Student: The target is a TraR/DksA family transcriptional regulator: MSEENLRQRLAYFQQRLEEAKRRHSAKEPHPRTFDSGYTTETFKTWGESISLINERLATINEQLKAEVRKSNPTREDL

The starting nanobody, numbered sequentially, is: QVQLQESGGGLVQAGGSLRLSCAASEHLDNSYLMGWFRQAPGKEREFVAAITLYSGRTYYADSVKGRFTISRDNAKRTQYLQMSSLKPEDTAVYYCAAYDLDYYERFPEDSAYWGQGTQVTVSS

Modelled complex:
Amino acid sequence: MSEENLRQRLAYFQQRLEEAKRRHSAKEPHPRTFDSGYTTETFKTWGESISLINERLATINEQLKAEVRKSNPTREDL
Amino acid sequence: QVQLQESGGGLVQAGGSLRLSCAASEHLDNSYLMGWFRQAPGKEREFVAAITLYSGRTYYADSVKGRFTISRDNAKRTQYLQMSSLKPEDTAVYYCAAYDLDYYERFPEDSAYWGQGTQVTVSS
Repeated sequence: MSEENLRQRLAYFQQRLEEAKRRHSAKEPHPRTFDSGYTTETFKTWGESISLINERLATINEQLKAEVRKSNPTREDL
Repeated sequence: QVQLQESGGGLVQAGGSLRLSCAASEHLDNSYLMGWFRQAPGKEREFVAAITLYSGRTYYADSVKGRFTISRDNAKRTQYLQMSSLKPEDTAVYYCAAYDLDYYERFPEDSAYWGQGTQVTVSS
């Protein structure tokens, strides 16, 4: 995955995090359901979404560090 | 790219049992829900069961409640579908899937991963 793609993902999920924080503070119910025939159970809260998005951001940051190292290798890489 | 690999399908007589397995090639973050879907010839693919990674909560289609059990071994990155009291109408290709519960439209290629499917045939 390219550095540019990873930076786009980073920005997107940072925006997602701010939205989740706002909805959590507003005490909005999480609107998502998994099964269209399912009656109304939500799969997670906005607080859980904040935690999960932070985990995803950490993964993207590690991938980005690795990709940046490929673009600026040490001498042994050459 | 995450790869999902199903196993455990086969031919079984009505009333029998099978256990399906689905292994992921790499770690999926906790925002994913792991699920099983099935498709019989000439029919639309339908939901069977799911388990959330972050909490382990389970969900079942009404047609399989009480007969099927989904479970997960986090250390092995593997989920299982224990199928009991099998009926001929359970005959289908069973697909393992991982869905991102926080999906947005911008990165649809990361929204879901699917296995190749495993055939389950229940004879009368």

All structures and binding effects here are computed predictions rather than laboratory measurements.

If we introduce N30S/L33I/Y54F/Y59W in CDR1 and CDR2, should we expect the binder to improve?

Tutor: No, expect no meaningful change. Neither design has a reliable pose, so no contacts can be assigned. The starting sequence remains the template, our best design so far, which only an improvement replaces.

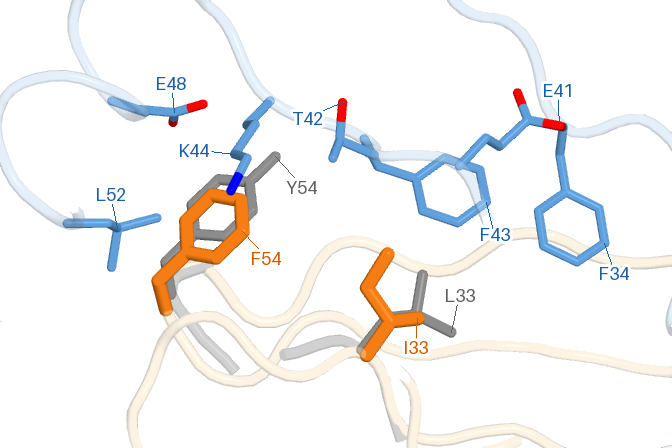
Y54F and L33I near target F34, F43 and E48, with old side chains gray, new ones orange and target residues blue. Throughout, dashed lines are the polar contacts of just the one model drawn; the text counts only contacts that most of the models share.

Student: Is predicted binding stronger or weaker with D29S/F107L, in CDR1 and CDR3?

Tutor: Weaker. With the pose still uncertain, contacts cannot explain why.

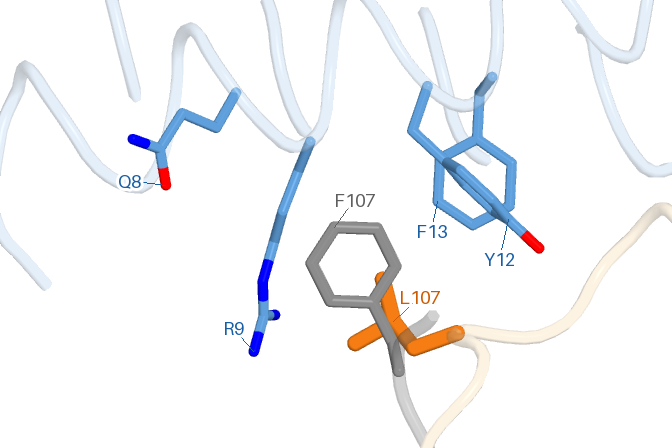
F107L with target R9, Y12 and F13.

Student: Does the Y54H/D102V variant, changing CDR2 and CDR3, bind more tightly than the template?

Tutor: Yes, it is predicted to, and it becomes the template. A credible pose emerges: H54 hydrogen-bonds to target E48 and touches L52, while V102 rests against target F13, L52 and I53. That greasy patch plausibly suits valine better than charged aspartate, though either mutation could contribute.

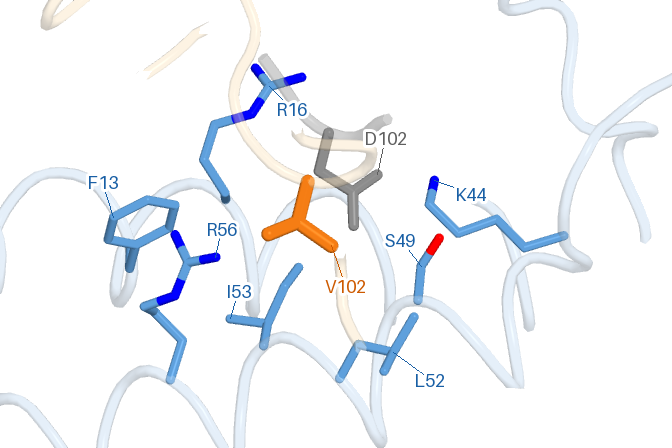
D102V with target F13, L52 and I53.

Student: V102 occupies that patch, and Y103 lies against target Y12 and F13. Is V102Q/Y103V going to bind worse?

Tutor: Yes, far worse in the prediction, with no dependable pose. Adding a polar amide and removing an aromatic ring may both undermine hydrophobic packing.

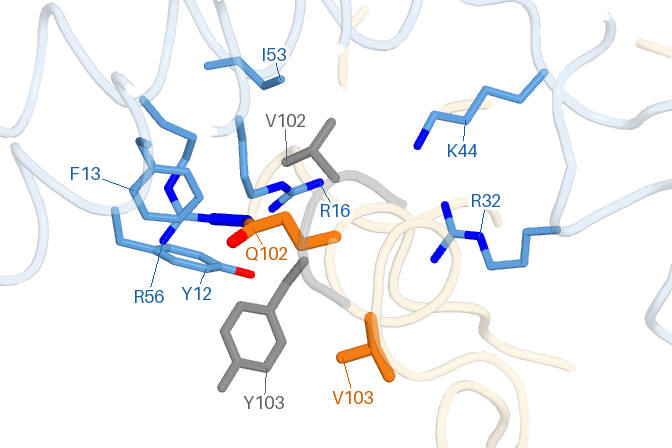
V102Q and Y103V with target Y12, F13 and I53.

Student: N30 grazes target L52 and E55, and R106 leans on target Y12. Should we expect N30F/R106F to help?

Tutor: No, expect a steep decline. The pose becomes uncertain, and those modest original contacts don't explain why.

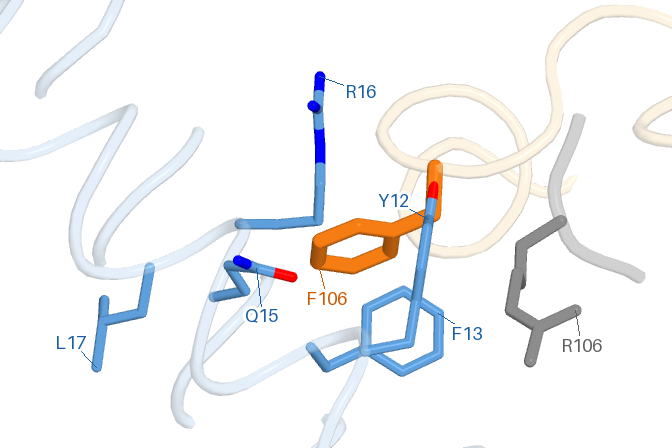
R106F overlaid on the template's pose, with target Y12 and R16.

Student: Y99 brushes target F34, and Y104 lies along target R16. Stronger or weaker with Y99L/Y104T?

Tutor: Weaker, as modelled. L99 still only brushes F34, and T104 trades R16 for a hydrogen bond with target Y12. Elsewhere, binder F37 loses target F34, V102 loses target I53, and H54 loses its hydrogen bond. The new bond apparently cannot compensate.

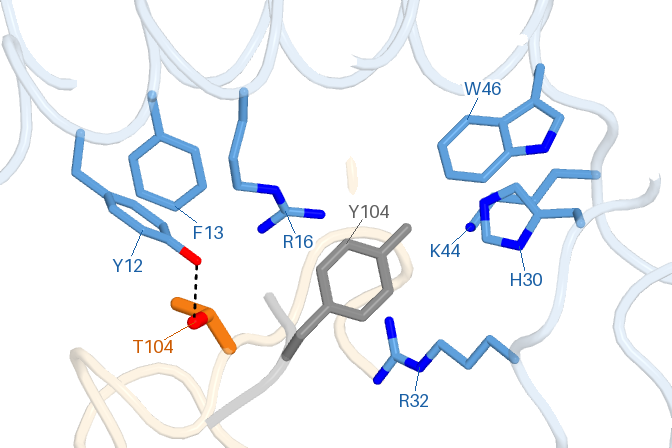
Y104T with target Y12 and R16.

Student: Y104 contacts target R16, and F107 contacts target Q8, R9 and Y12. Does Y104E/F107E bind more tightly?

Tutor: Yes, tighter binding is predicted, making this the template. E104 forms salt bridges with target R16 and K44, hydrogen-bonds to S49 and touches W46. E107 has no lasting contact, and binder D110 loses its salt bridge to target R9. Placing an acid between two basic residues probably drives the gain, though it isn't isolated.

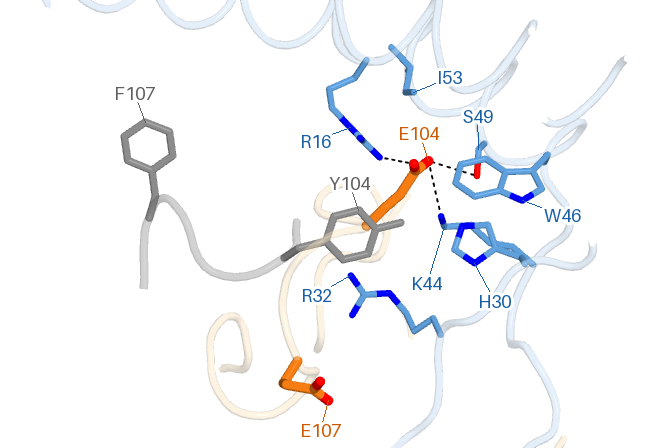
Y104E/F107E, with the old binder overlaid on the new pose, near target R16, K44 and W46.

Student: A50 makes no stable contact, S55 and R106 skim target E48 and R32 respectively, and Y103 sits against target F13. Will A50V/S55K/Y103D/R106E bind worse?

Tutor: Yes, it is predicted to. V50 reaches target F34 and F43, K55 pairs with target E48, and D103 hydrogen-bonds to target Y12, while E106 holds nothing steadily. But the ring against F13 is gone and H54 loses E48, which may outweigh the additions.

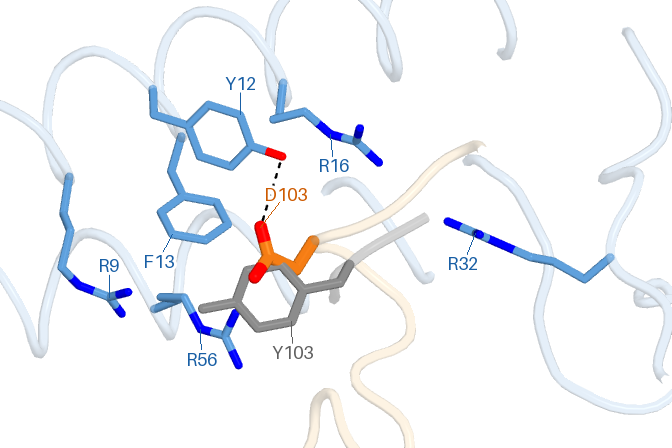
Y103D with target Y12 and F13.

Student: L33 nestles against target F34 and F43, and Y103 against target F13. Should L33F/Y103R improve things?

Tutor: No, expect a large drop and no trustworthy pose. Phenylalanine may crowd its aromatic neighbours, and arginine may be a poor substitute for tyrosine's ring.

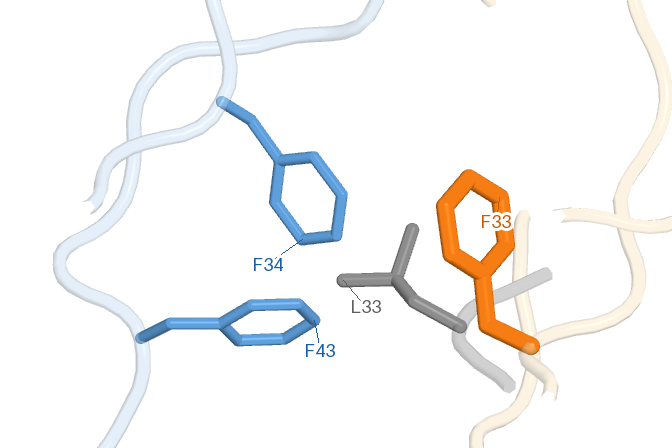
L33F with target F34 and F43.

Student: D29 forms a salt bridge with target R56. Y59 touches target E41 and F43 and hydrogen-bonds to the T42 backbone. Stronger or weaker with D29Y/Y59N?

Tutor: Much weaker, by prediction, with no settled pose. Losing a charge pair and a broad aromatic surface together could account for that.

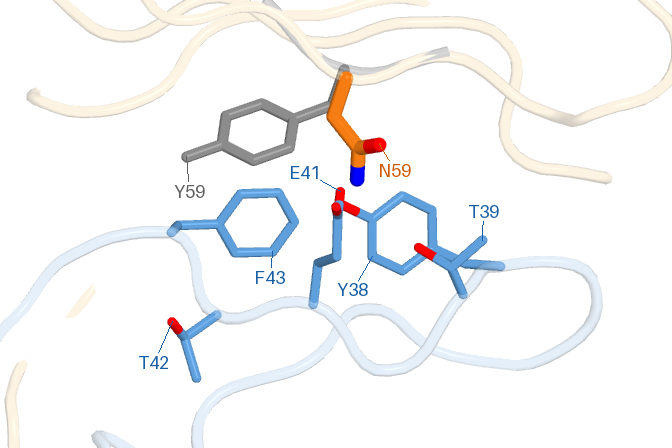
Y59N overlaid on the template's pose, with target E41, T42 and F43.

Student: R57 bonds to target E48 and the F43 backbone, while D29, L33 and Y103 hold the target's R56, F34/F43 and F13 respectively. Does D29R/L33V/R57Q/Y103K bind more tightly?

Tutor: No, predicted binding is far weaker, and the pose is unresolved. Two salt bridges lose a partner, and R29 might repel target R56, but no single mutation can be blamed.

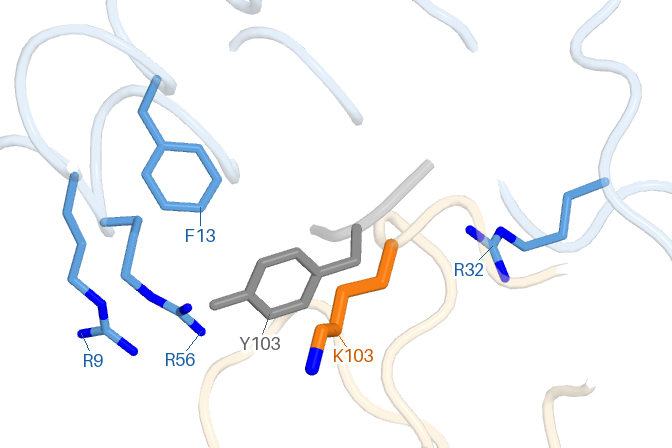
Y103K overlaid on the template's pose, with target F13 and R32.

Student: L101 contacts target F43 and K44, V102 fills the patch by target F13, E104 bridges target R16 and K44, and E109 has no regular partner. Is L101I/V102F/E104R/E109N going to bind worse?

Tutor: Yes, the prediction is far worse, without a reliable pose. Arginine would face two positive charges, and phenylalanine may overfill valine's space.

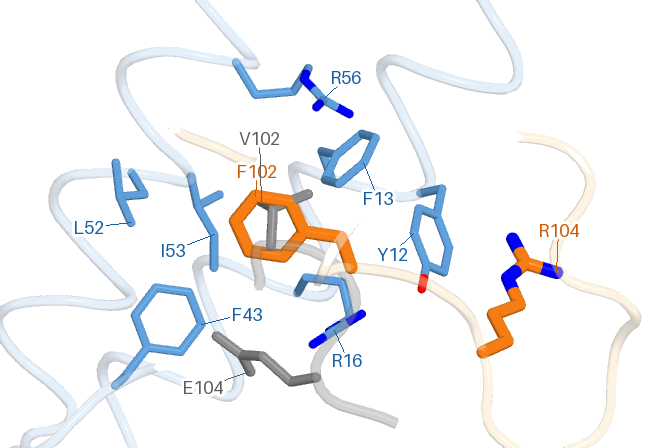
V102F and E104R with target F13, R16 and I53.

Student: H54 hydrogen-bonds to target E48 and touches L52, while P108 grazes target T33. Should we expect H54D/P108F to help?

Tutor: No, expect about the same, so the template stays. D54 loses contact and binder L101 loses its packing, but F108 meets target F34 and binder F47 meets target F43. Gains and losses may cancel, suggesting that histidine's hydrogen bond is dispensable.

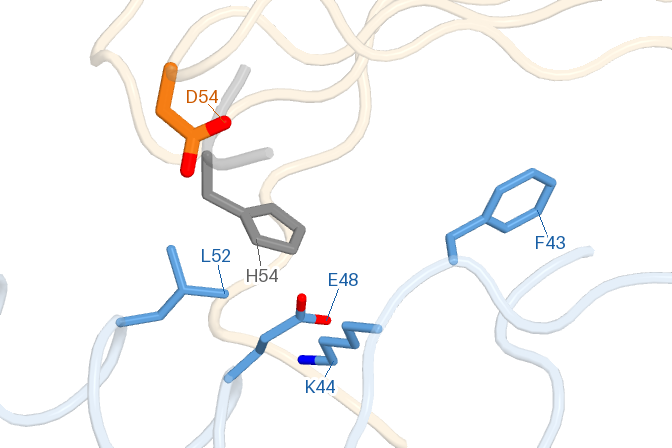
H54D with target E48 and L52.

Student: D29 and R57 pair with target R56 and E48, L101 lies against target F43 and K44, and E105 skims target Y12 and R32. Stronger or weaker with D29K/R57K/L101Q/E105I?

Tutor: Far weaker in the model, with no clear pose. Reversing the charge facing R56 and making position 101 polar are both plausible causes.

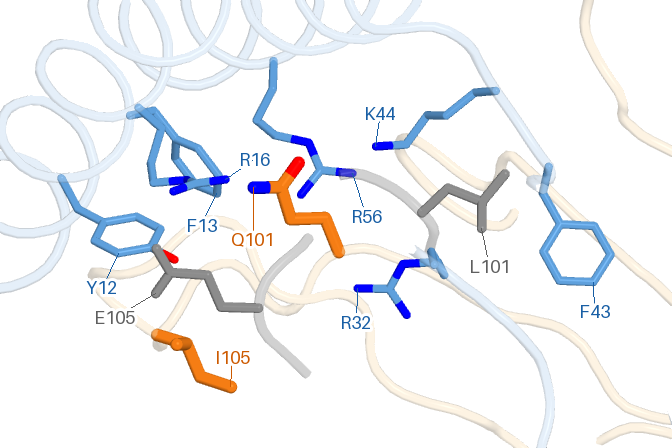
L101Q and E105I overlaid on the template's pose, with target R32, F43 and K44.

Student: H54 contacts target E48 and L52, Y99 has no persistent contact, L101 touches target F43 and K44, and P108 grazes target T33. Does H54F/Y99F/L101I/P108S bind more tightly?

Tutor: Yes, much more tightly by prediction, and it becomes the template. F54 spreads across target K44, E48 and L52, and F99 meets target F34. I101 touches target T33 and keeps the backbone hydrogen bond to K44, while S108 has no steady partner. Binder E105 also gains a backbone bond with target T33.

Better nonpolar packing probably helps, but credit stays with the combination: F54 and I101 each appeared earlier in variants that brought no gain.

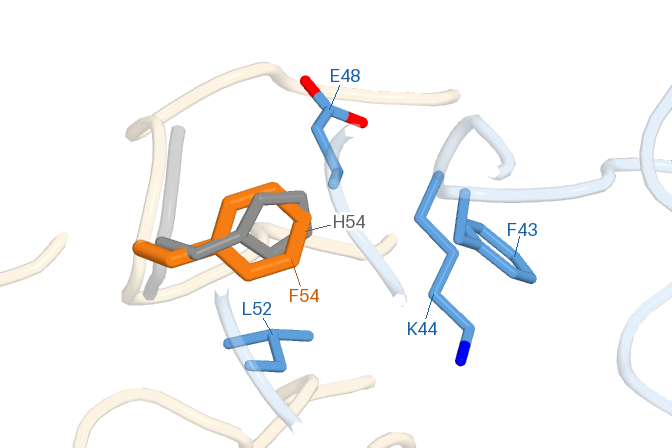
H54F with target K44, E48 and L52.

Student: N30 skims target L52 and E55, S31 hydrogen-bonds to target R56, T52 brushes target F43, and F99 rests on target F34. Will N30R/S31G/T52I/F99S bind worse?

Tutor: Yes, far worse, as computed. R30 pairs with target E55 and I52 packs against target F43, but G31 loses the hydrogen bond and S99 loses F34. The pose shifts, and binder R57 loses its salt bridge. New contacts seemingly cannot replace those anchors.

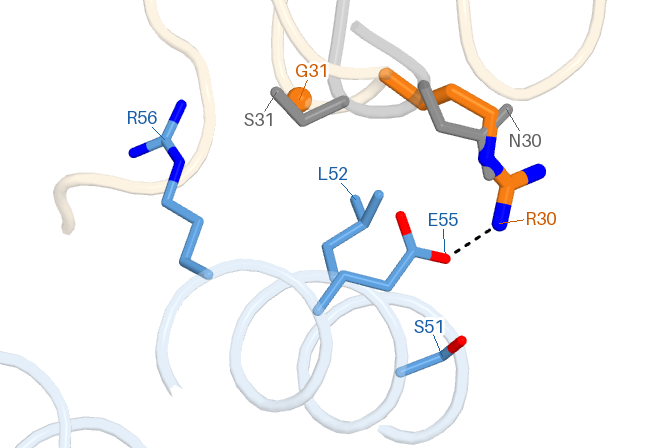
N30R and S31G with target L52, E55 and R56.

Student: Y103 lies against target Y12 and F13, and E104 bridges target R16 and K44. Should we expect Y103R/E104A to improve binding?

Tutor: No, expect a sharp decline. The binder adopts a different pose, with R103 against target M1 and the A104 backbone bonded to target R9. The ring and the acid probably help hold CDR3 in place.

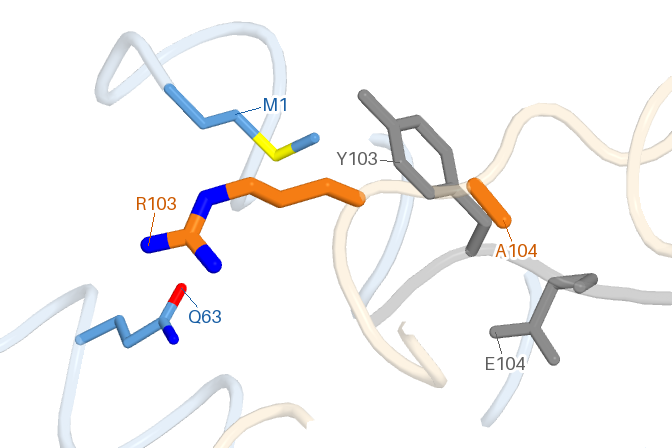
Y103R/E104A, with the old binder overlaid on the new pose, and target M1 and Q63.

Student: F99 contacts target F34, and V102 contacts target F13, L52, I53 and R56. Stronger or weaker with F99W/V102T?

Tutor: Much weaker, by prediction, with no convincing pose. Tryptophan may be too bulky, and threonine, though shaped like valine, would bring a hydroxyl into a greasy patch.

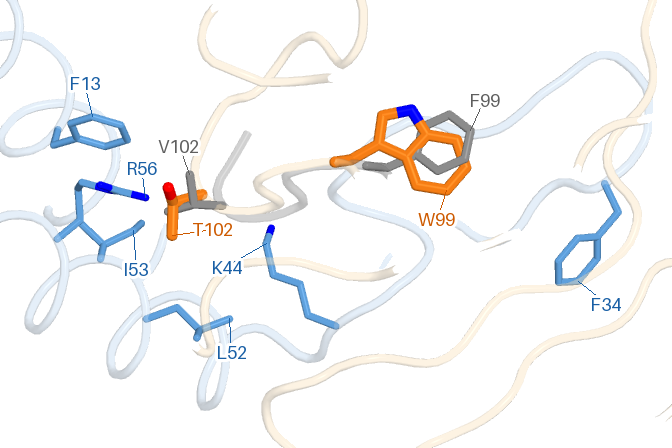
F99W and V102T with target F13, F34 and I53.

Student: Which design is best overall?

Tutor: The one carrying Y54F/Y99F/L101I/D102V/Y104E/F107E/P108S, which has a confident pose and is predicted to bind far better than the start: QVQLQESGGGLVQAGGSLRLSCAASEHLDNSYLMGWFRQAPGKEREFVAAITLFSGRTYYADSVKGRFTISRDNAKRTQYLQMSSLKPEDTAVYYCAAFDIVYEERESEDSAYWGQGTQVTVSS

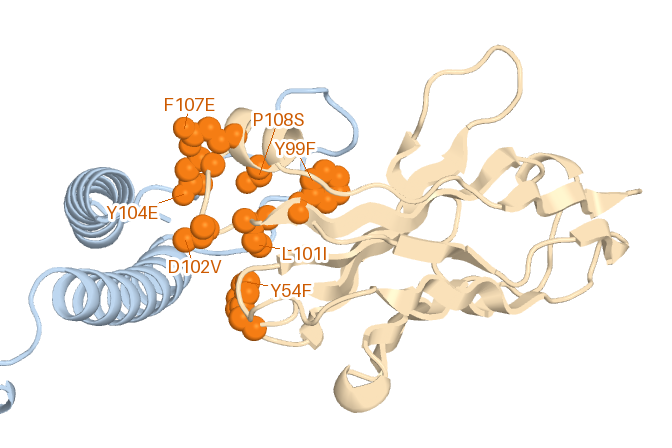
The final complex, with the target pale blue, the binder pale orange and mutated side chains as orange spheres.

Student: What does this target want from a binder?

Tutor: The predictions favor a CDR3 with compact, nonpolar V102 against target F13, L52 and I53, aromatic Y103 against target Y12 and F13, and acidic E104 between target R16 and K44. Nonpolar F54, F99 and I101 extend the packing, while L33, Y59 and framework F37 and F47 cover the target loop bearing F34, Y38 and F43. Around these, acidic D29 and D100 pair with target R56, and basic R57 with target E48.

They disfavor polar or bulky residues at 102, losing the ring at 103, positive charge at 29 or 104, and trading established contacts for scattered new ones. Since mutations always came in groups, each preference remains an inference.